An aspartate in a loop near the C-terminus is the most distinctive residue of this site on prephenate dehydrogenase from Clostridia (the sequence may be just one domain of the enzyme). The starting nanobody gathered basic and polar CDR3 side chains around it, while CDR2 lay against a neighbouring helix.

Target: MLRTPKDTFHLKGHSTYLYELICTVPDRPGSIALITGLLGEEEINISDLEILRIREGEGGTIRLGFKTEREVERAFQVLCKADIAVKRRR

Starting nanobody: QVQLQESGGGLVQAGGSLRLSCAASGRDPRFRVMGWFRQAPGKEREFVAAVYRLGDYTYYADSVKGRFTISRDNAKNTVFLQMNSLKPEDTAVYYCAGRKRVSLKLTEDRFDYWGKGTQVTVSS

Backbone model:
């Protein structure tokens, strides 16, 4: 079978139009790792991650991209339950 | 159906050390977040330290950073607080706290399970 991005490595590596969440994370070591680990435990693939801003004392803002609407909706619910300030971008 | 029990409190001279332990027991004693809070007389309960099961990430209040170390032993469902360089202002009842689900908020209202507390008194 020829390699395809969707079949072999969970939508890794492509810059495409994605469904997005904007998260505000605490200014603490490991906050981003906790977010990605939490989504990984729920088997939700993150197709893109971008650190948008880091504010002294207030934490940072990251953008998470997902390939499907179902994934972004599930991620939103999981992150809200973990008390992460999150908004759907589109 | 989960109980948290602290031990290790006591009286110690300023500059001394104590190690607190908190054992979780019961039907499902596993927590995604465990931590320590403390309450001095006449003050609100304040956050001291927490450890996340995922990645073993640790967080500390600024007032204890560098002096206290939180750690855990998942095989025994136990969390520890090593307190070094103790100061009179560390005098408080120390409470072990736990949460079943991950939360990035480390405020007391986010913890559902609490021990009865253990007194730490630091004399000058």
């Amino acid at each position: 079978m020829l390699r395809t991005p969707k079949d072999t490595f969970h939508l890794k590596g492509h810059s495409t139009y994605l469904y997005e969440l904007i998260c505000t994370v605490p200014d603490r070591p490991g906050s981003i790792a906790l977010i990605t680990g939490l989504l990984g435990e729920e088997e939700i693939n993150i197709s893109d991650l971008e650190i948008l801003r880091i504010r002294e004392g207030e934490g940072g803002t990251i953008r998470l991209g997902f390939k499907t609407e179902r994934e972004v909706e599930r991620a939103f619910q999981v992150l809200c339950k973990a008390d992460i300030a999150v908004k759907r971008r589109r | 159906q989960v109980q948290l029990q602290e031990s290790g409190g006591g009286l110690v001279q300023a500059g001394g050390s104590l190690r607190l332990s908190c054992a979780a027991s019961g039907r499902d004693p596993r927590f995604r977040v465990m931590g320590w809070f403390r309450q001095a007389p006449g003050k609100e309960r304040e956050f001291v330290a927490a450890v996340y099961r995922l990645g073993d990430y640790t967080y500390y209040a600024d007032s204890v950073k560098g002096r206290f170390t939180i750690s855990r032993d998942n095989a025994k469902n136990t969390v520890f607080l090593q307190m070094n360089s103790l100061k009179p202002e560390d005098t408080a009842v120390y409470y072990c706290a736990g949460r079943k689900r991950v939360s990035l908020k480390l405020t007391e209202d986010r913890f559902d399970y609490w021990g009865k507390g253990t007194q730490v008194t630091v004399s000058s």

That aspartate is the target's D83. The helix presents L34, G37, L38 and E41, and the loop leading into it carries P26, R28 and P29. Numbering is sequential along each chain, with no antibody scheme, and every mutation is in the nanobody. Structures and outcomes were computed, not measured, with each mutation's effect inferred from how a model rated the predicted interface. Each mutant was made from the current lead, initially the starting design.

## Mutant 1: R32→T

R32→T, in CDR1, was predicted to bind worse than the starting design. The arginine had formed a salt bridge with the target's E41, and with threonine the nanobody could not be placed reliably. Threonine is short and uncharged, so losing that ion pair is the likely cause.

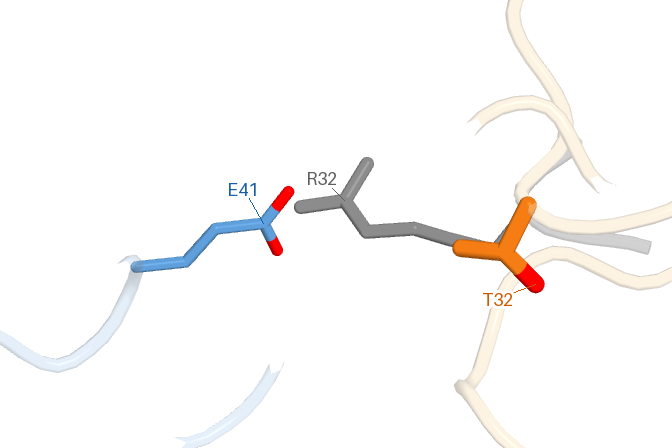
R32→T near the target's E41, with the old side chain in gray, the new one in orange and target residues in blue. Throughout, dashed lines are the polar contacts of just the one model drawn; the text follows the consensus of the predictions, so the two can differ.

## Mutant 2: R110→N

The predicted effect of R110→N, in CDR3, was negative. R110 had rested against the target's D83 and formed a salt bridge with it. The mutant gave no trustworthy binding geometry to inspect, but asparagine has neither the charge nor the reach of arginine and presumably could not take over that role.

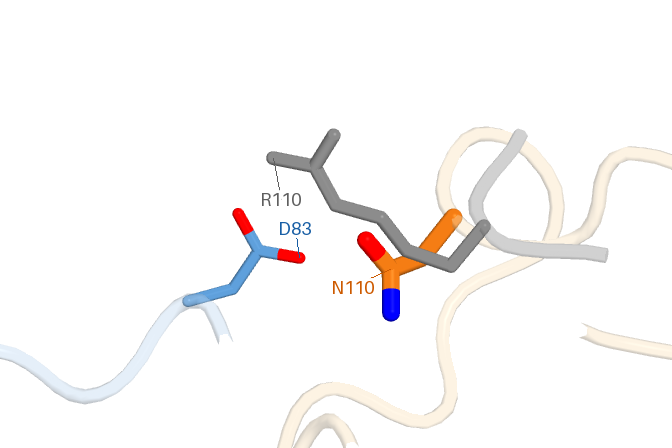
R110→N beside the target's D83.

## Mutant 3: L106→G

L106→G, also in CDR3, brought a large predicted loss. The leucine had leaned on the target's R28, whereas the glycine version found no convincing position on the target. Glycine removes the side chain and frees the backbone, so the cost may reflect a looser CDR3 as much as a missing contact.

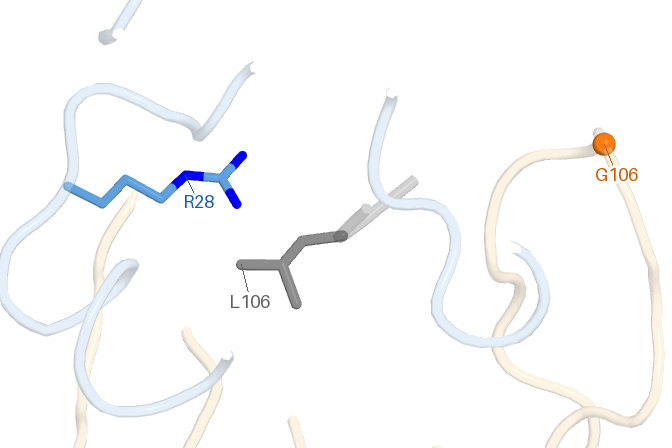
L106→G with the target's R28, the mutant laid onto the earlier design's pose.

## Mutant 4: S103→V

With S103→V in CDR3, the nanobody was a poorer predicted binder, and the starting design remained the current lead. The serine had sat against the target's D83 and hydrogen-bonded to it, while the valine complex was too uncertain to interpret. A branched hydrocarbon offers a carboxylate no hydrogen bond, which probably made it a poor neighbour.

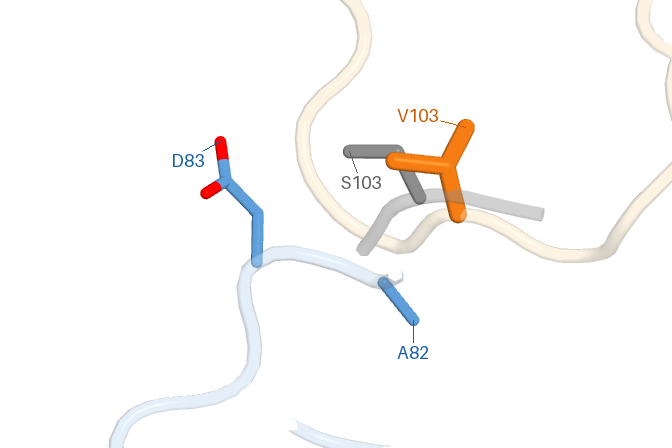
S103→V next to the target's A82 and D83.

## Mutant 5: L104→I

L104→I, in CDR3, was predicted to bind better and became the current lead. Leucine had packed against the target's P26, L34, I35 and I84. Isoleucine kept P26 and I84 but exchanged L34 and I35 for V25, and the backbone hydrogen bonds to the target's R28 and A82 survived.

Elsewhere, the nanobody's L54 reached the target's E41, and V102 picked up the target's L34 as Y57 and Y59 let go of it. The two isomers are similarly hydrophobic, so the gain plausibly came from shape, with a branch nearer the backbone seating the loop differently.

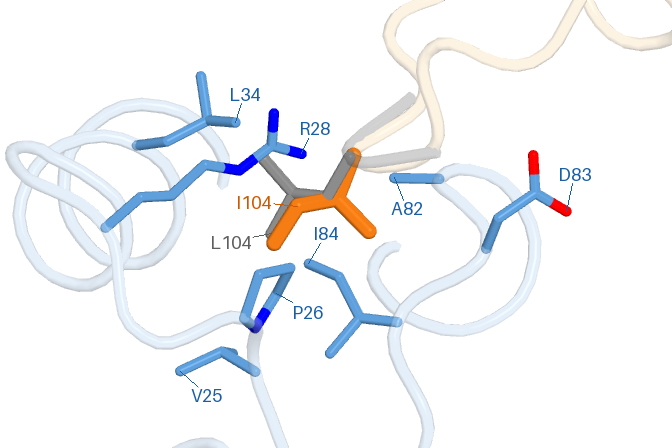
L104→I among the target's V25, P26, R28, L34, A82 and I84.

## Mutant 6: R32→H/L54→I/V102→F/I104→L

R32→H/L54→I/V102→F/I104→L changed all three CDRs, and its predicted effect was negative. H32 only grazed the target's E41, where arginine had made a salt bridge. L104 returned to its earlier packing but lacked the backbone hydrogen bond to the target's A82, and S103 no longer packed against the target's D83.

There were additions too: I54 reached the target's L38, F102 reached A82, and the nanobody's R53 paired with E41. The lost polar interactions may have outweighed these, but this mutant cannot pin the result on any one mutation.

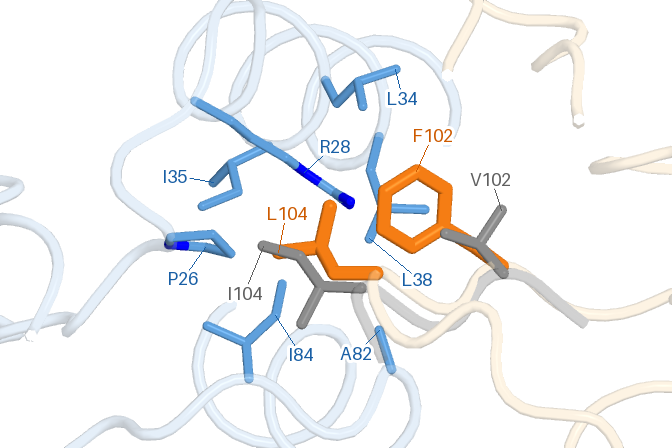
I104→L and V102→F with the target's P26, R28, L34, I35, L38, A82 and I84.

## Mutant 7: L54→V

Shortening a CDR2 side chain with L54→V gave a predicted loss. Leucine had stretched across the target's L34, G37 and E41, while valine touched only G37, and the nanobody's I104 also slipped off the target's V25. A glycine leaves a low spot on a helix surface, and valine seems too short to cover the residues around it.

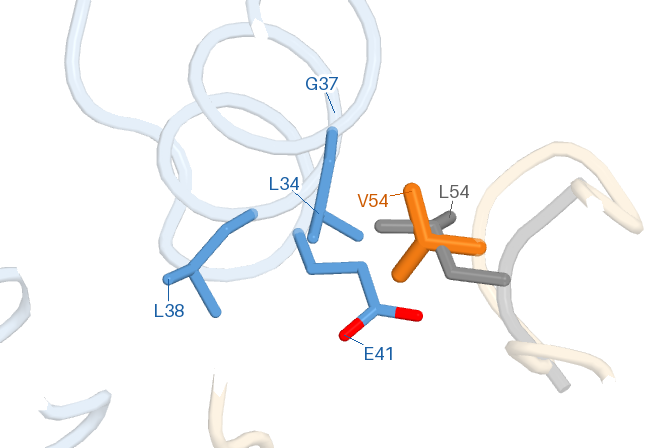
L54→V over the target's L34, G37, L38 and E41.

## Mutant 8: D28→N

D28→N, in CDR1, left predicted binding about the same and was not kept. Neither side chain had a lasting contact with the target, which fits the indifference to removing this negative charge.

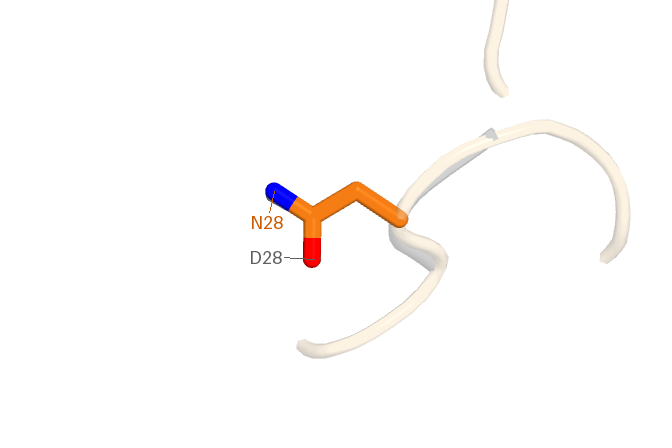
The nanobody's D28→N, with no target residue close enough to be drawn.

## Mutant 9: S103→I

S103→I was predicted to bind far worse than the current lead. Where serine had hydrogen-bonded to the target's D83, isoleucine left no dependable model of the complex. Together with the valine result, this suggests that the position needs a hydroxyl, a small side chain, or both.

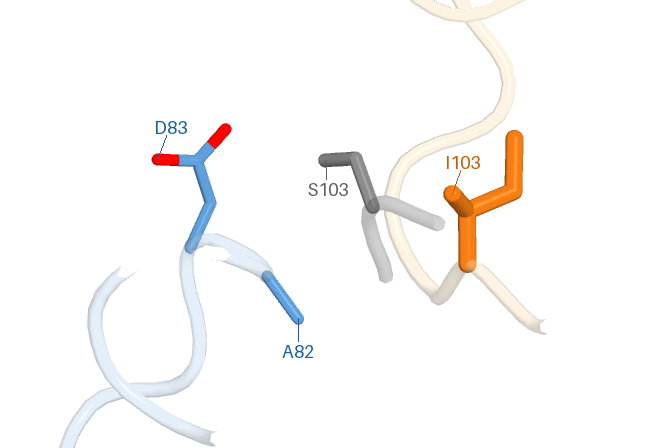
S103→I beside the target's A82 and D83.

## Mutant 10: R32→Y

R32→Y made a much poorer predicted binder. The arginine that paired with the target's E41 was gone, and the nanobody's placement became uncertain. Tyrosine is much longer than threonine and can donate a hydrogen bond, so the loss with both points to positive charge as the likely requirement.

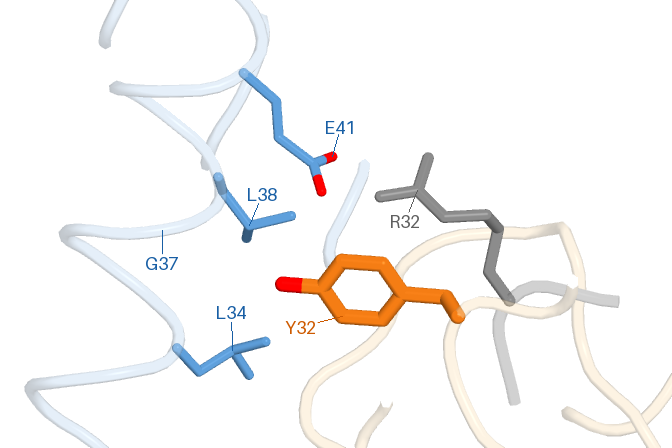
R32→Y near the target's L34, G37, L38 and E41.

## Mutant 11: R32→Y/Y57→L/S103→L/L106→Y

For R32→Y/Y57→L/S103→L/L106→Y, the predicted effect was strongly negative, and no reliable complex emerged. In the current lead, R32 and S103 had engaged the target's E41 and D83, Y57 had covered its G30 and A33, and L106 had just brushed its R28. R32→Y was very costly alone, and S103→L resembled the earlier hydrophobic swaps. Those could account for the loss, leaving little to conclude about positions 57 and 106.

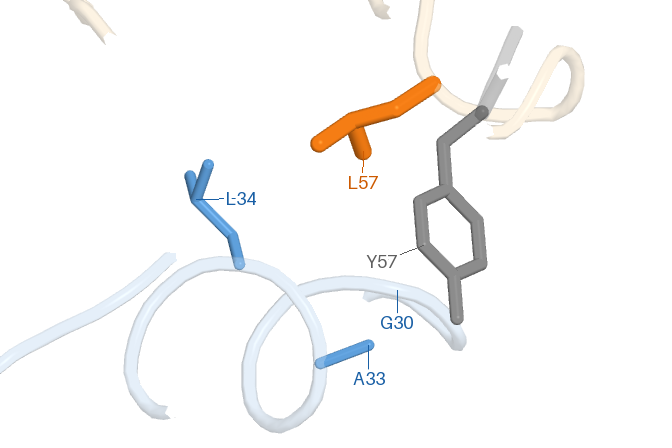
Y57→L against the target's G30, A33 and L34.

## Mutant 12: Y52→V

In CDR2, Y52→V was predicted to bind worse. The tyrosine had packed against the target's L34, which valine hardly reached, and the nanobody's Y59 lost its hydrogen bond to the target's backbone at P29. A ring at position 52 may both cover L34 and help hold Y59 in place.

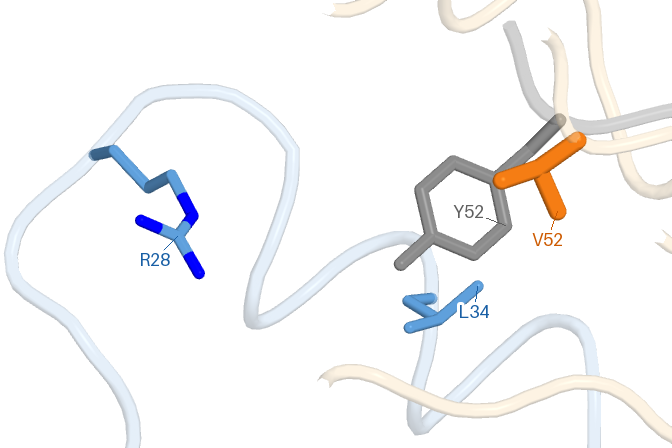
Y52→V with the target's R28 and L34.

## Mutant 13: V102→F

V102→F, in CDR3, gave a predicted gain and joined I104 in the current lead. Phenylalanine kept valine's contacts with the target's L34 and L38 and extended to A82. The nanobody's Y57, Y59 and I104 also closed onto L34, although I104 left the target's V25 and S103 stopped packing against D83.

The larger ring apparently bridged the hydrophobic surfaces of two target helices. The same mutation had been part of mutant 6, a reminder that a losing combination can hide a useful change.

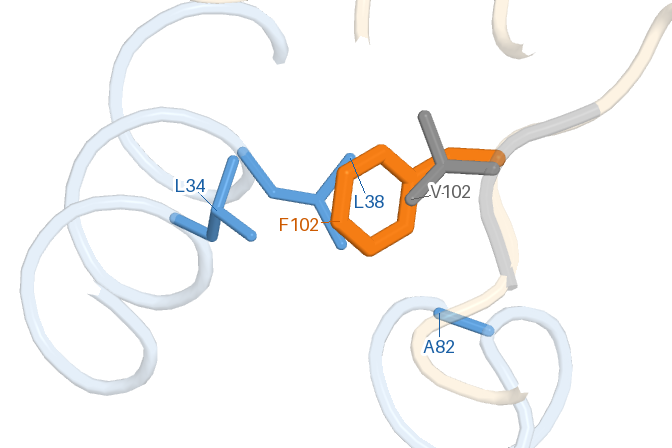
V102→F among the target's L34, L38 and A82.

## Mutant 14: L54→I

The predicted effect of L54→I alone was roughly neutral, so leucine stayed. Both isomers covered the target's L34, G37, L38 and E41, suggesting that either is large enough for this patch. The nanobody's L106 lost contact with the target's R28 at no apparent cost.

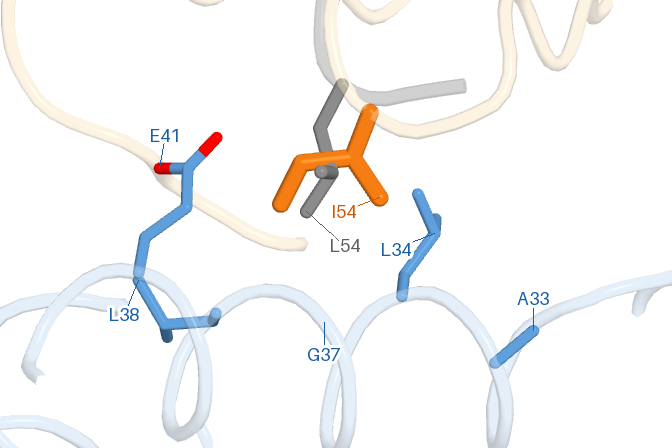
L54→I over the target's A33, L34, G37, L38 and E41.

## Mutant 15: Y52→F/L54→I/Y57→I/Y59→W

Y52→F/L54→I/Y57→I/Y59→W, all in CDR2, produced a better predicted binder, and the whole set was carried forward. F52, I54 and I57 touched the same target residues as their predecessors. W59 kept tyrosine's packing against the target's R28 and L34 and its hydrogen bond to the P29 backbone, while adding P26 and S31. The target's R28 gained a hydrogen bond with the nanobody's Y60 backbone and lost the one with I104, along with its contact with L106.

Tryptophan offers a broader ring that can still donate a hydrogen bond, which makes it a tempting explanation. It was never tested alone, however, so the credit belongs to the set.

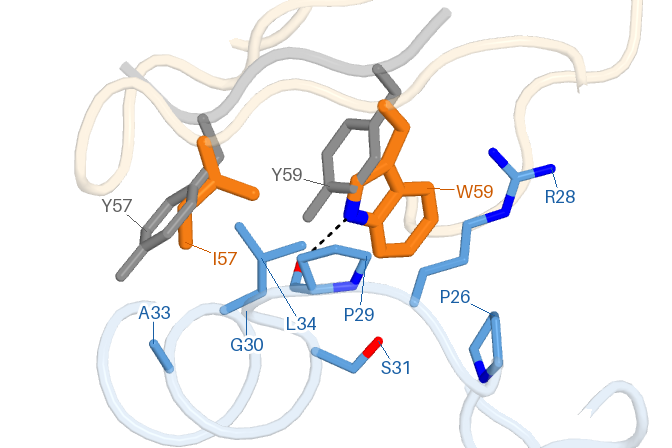
Y59→W and Y57→I with the target's P26, R28, P29, G30, S31, A33 and L34.

## Mutant 16: D28→N

On the updated lead, D28→N made no appreciable difference to predicted binding and was left out. As before, this CDR1 position made no persistent contact with the target as either aspartate or asparagine.

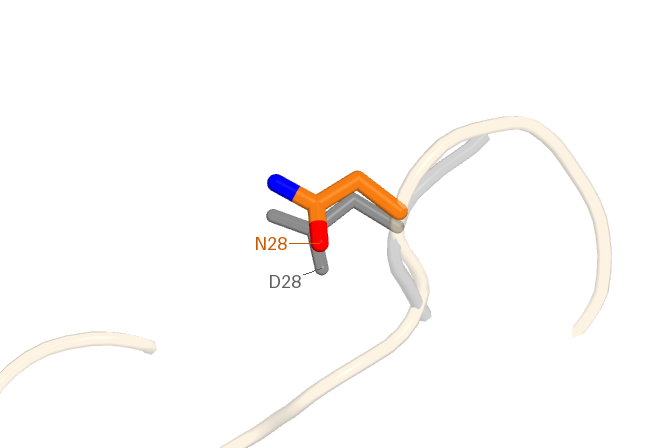
D28→N in the nanobody, with no target residue near enough to show.

## Mutant 17: R99→S

R99→S, in CDR3, had a positive predicted effect and became the current lead. R99 had formed a salt bridge with the target's D83 in the starting design, but by now it only skimmed K81 and D83. Serine had no stable target contact at all.

Nearby, S103 settled against the target's A82, while R110 stopped packing against D83 and Y60 lost its hydrogen bond to the target's R28. These contacts do not clearly explain the gain. Removing a long, underused side chain may simply have given CDR3 more room.

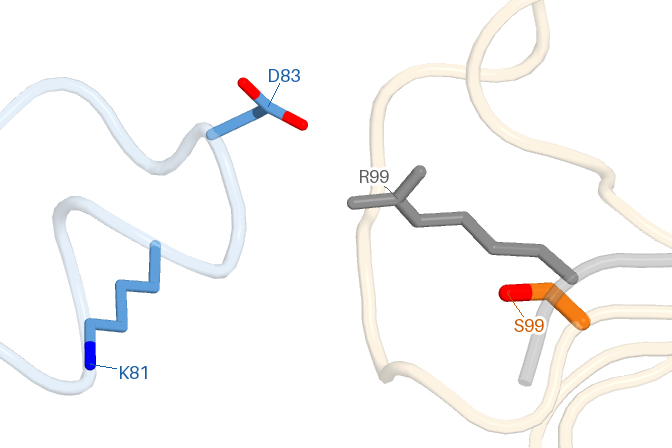
R99→S near the target's K81 and D83.

## Mutant 18: K105→Y

A large predicted loss followed K105→Y in CDR3. Lysine had lain against the target's D83, whereas tyrosine made only glancing contact with D83 and A85. Although F102 gained the target's I84, S103 lost its hydrogen bond to D83 and its packing against A82, and I104 lost its backbone hydrogen bond to A82. Replacing a flexible, positive side chain with a rigid ring seems to have dislodged this stretch of the loop.

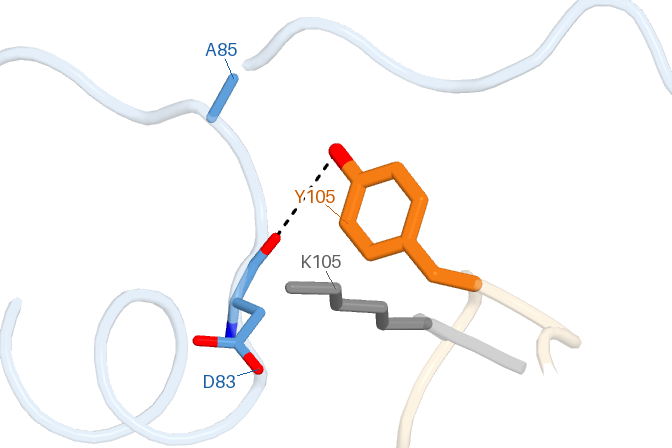
K105→Y beside the target's D83 and A85.

## Mutant 19: I54→W

I54→W, in CDR2, was predicted to bind far worse and was not kept. Tryptophan touched the target's L34, G37, L38 and E41 just as isoleucine had, so the contacts leave the result unexplained. The ring may be too bulky for such a close approach to the helix.

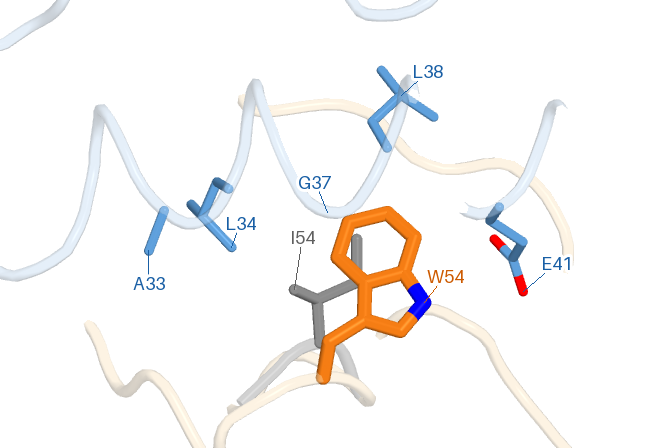
I54→W over the target's A33, L34, G37, L38 and E41.

## What this target wants

The best design overall was mutant 17, carrying Y52→F/L54→I/Y57→I/Y59→W/R99→S/V102→F/L104→I. It was predicted to bind far better than the start, with a confidently modelled interface.

Final nanobody: QVQLQESGGGLVQAGGSLRLSCAASGRDPRFRVMGWFRQAPGKEREFVAAVFRIGDITWYADSVKGRFTISRDNAKNTVFLQMNSLKPEDTAVYYCAGSKRFSIKLTEDRFDYWGKGTQVTVSS

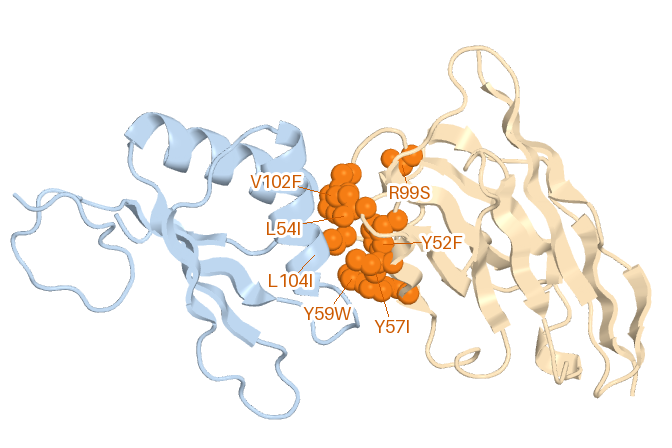
The whole final complex, with the target in pale blue, the nanobody in pale orange and side chains that differ from the start as orange spheres.

The predictions favor a hydrophobic cover over the target's L34 and its surroundings. On the nanobody, that means an aromatic ring at 52, leucine or isoleucine at 54 above the target's G37, phenylalanine at 102 reaching across to A82, and isoleucine at 104 between P26 and I84. I57 and W59 completed the cover, though they were favored only as part of a set.

Around that patch, the predictions favor matched polar partners. The target's E41 wants arginine at nanobody position 32. Its D83 wants a small hydrogen-bonding serine at 103, lysine at 105 and arginine at 110, with the backbone of 104 bonded to the neighbouring A82. Positive charge was not useful everywhere: once the arginine at 99 had drifted out of its salt bridge, serine was preferred.

The changes to avoid, as modelled, are removing the charge at 32, 105 or 110, putting a hydrophobic branch at 103, introducing glycine at 106, shrinking 52 or 54 to valine, and enlarging 54 to tryptophan.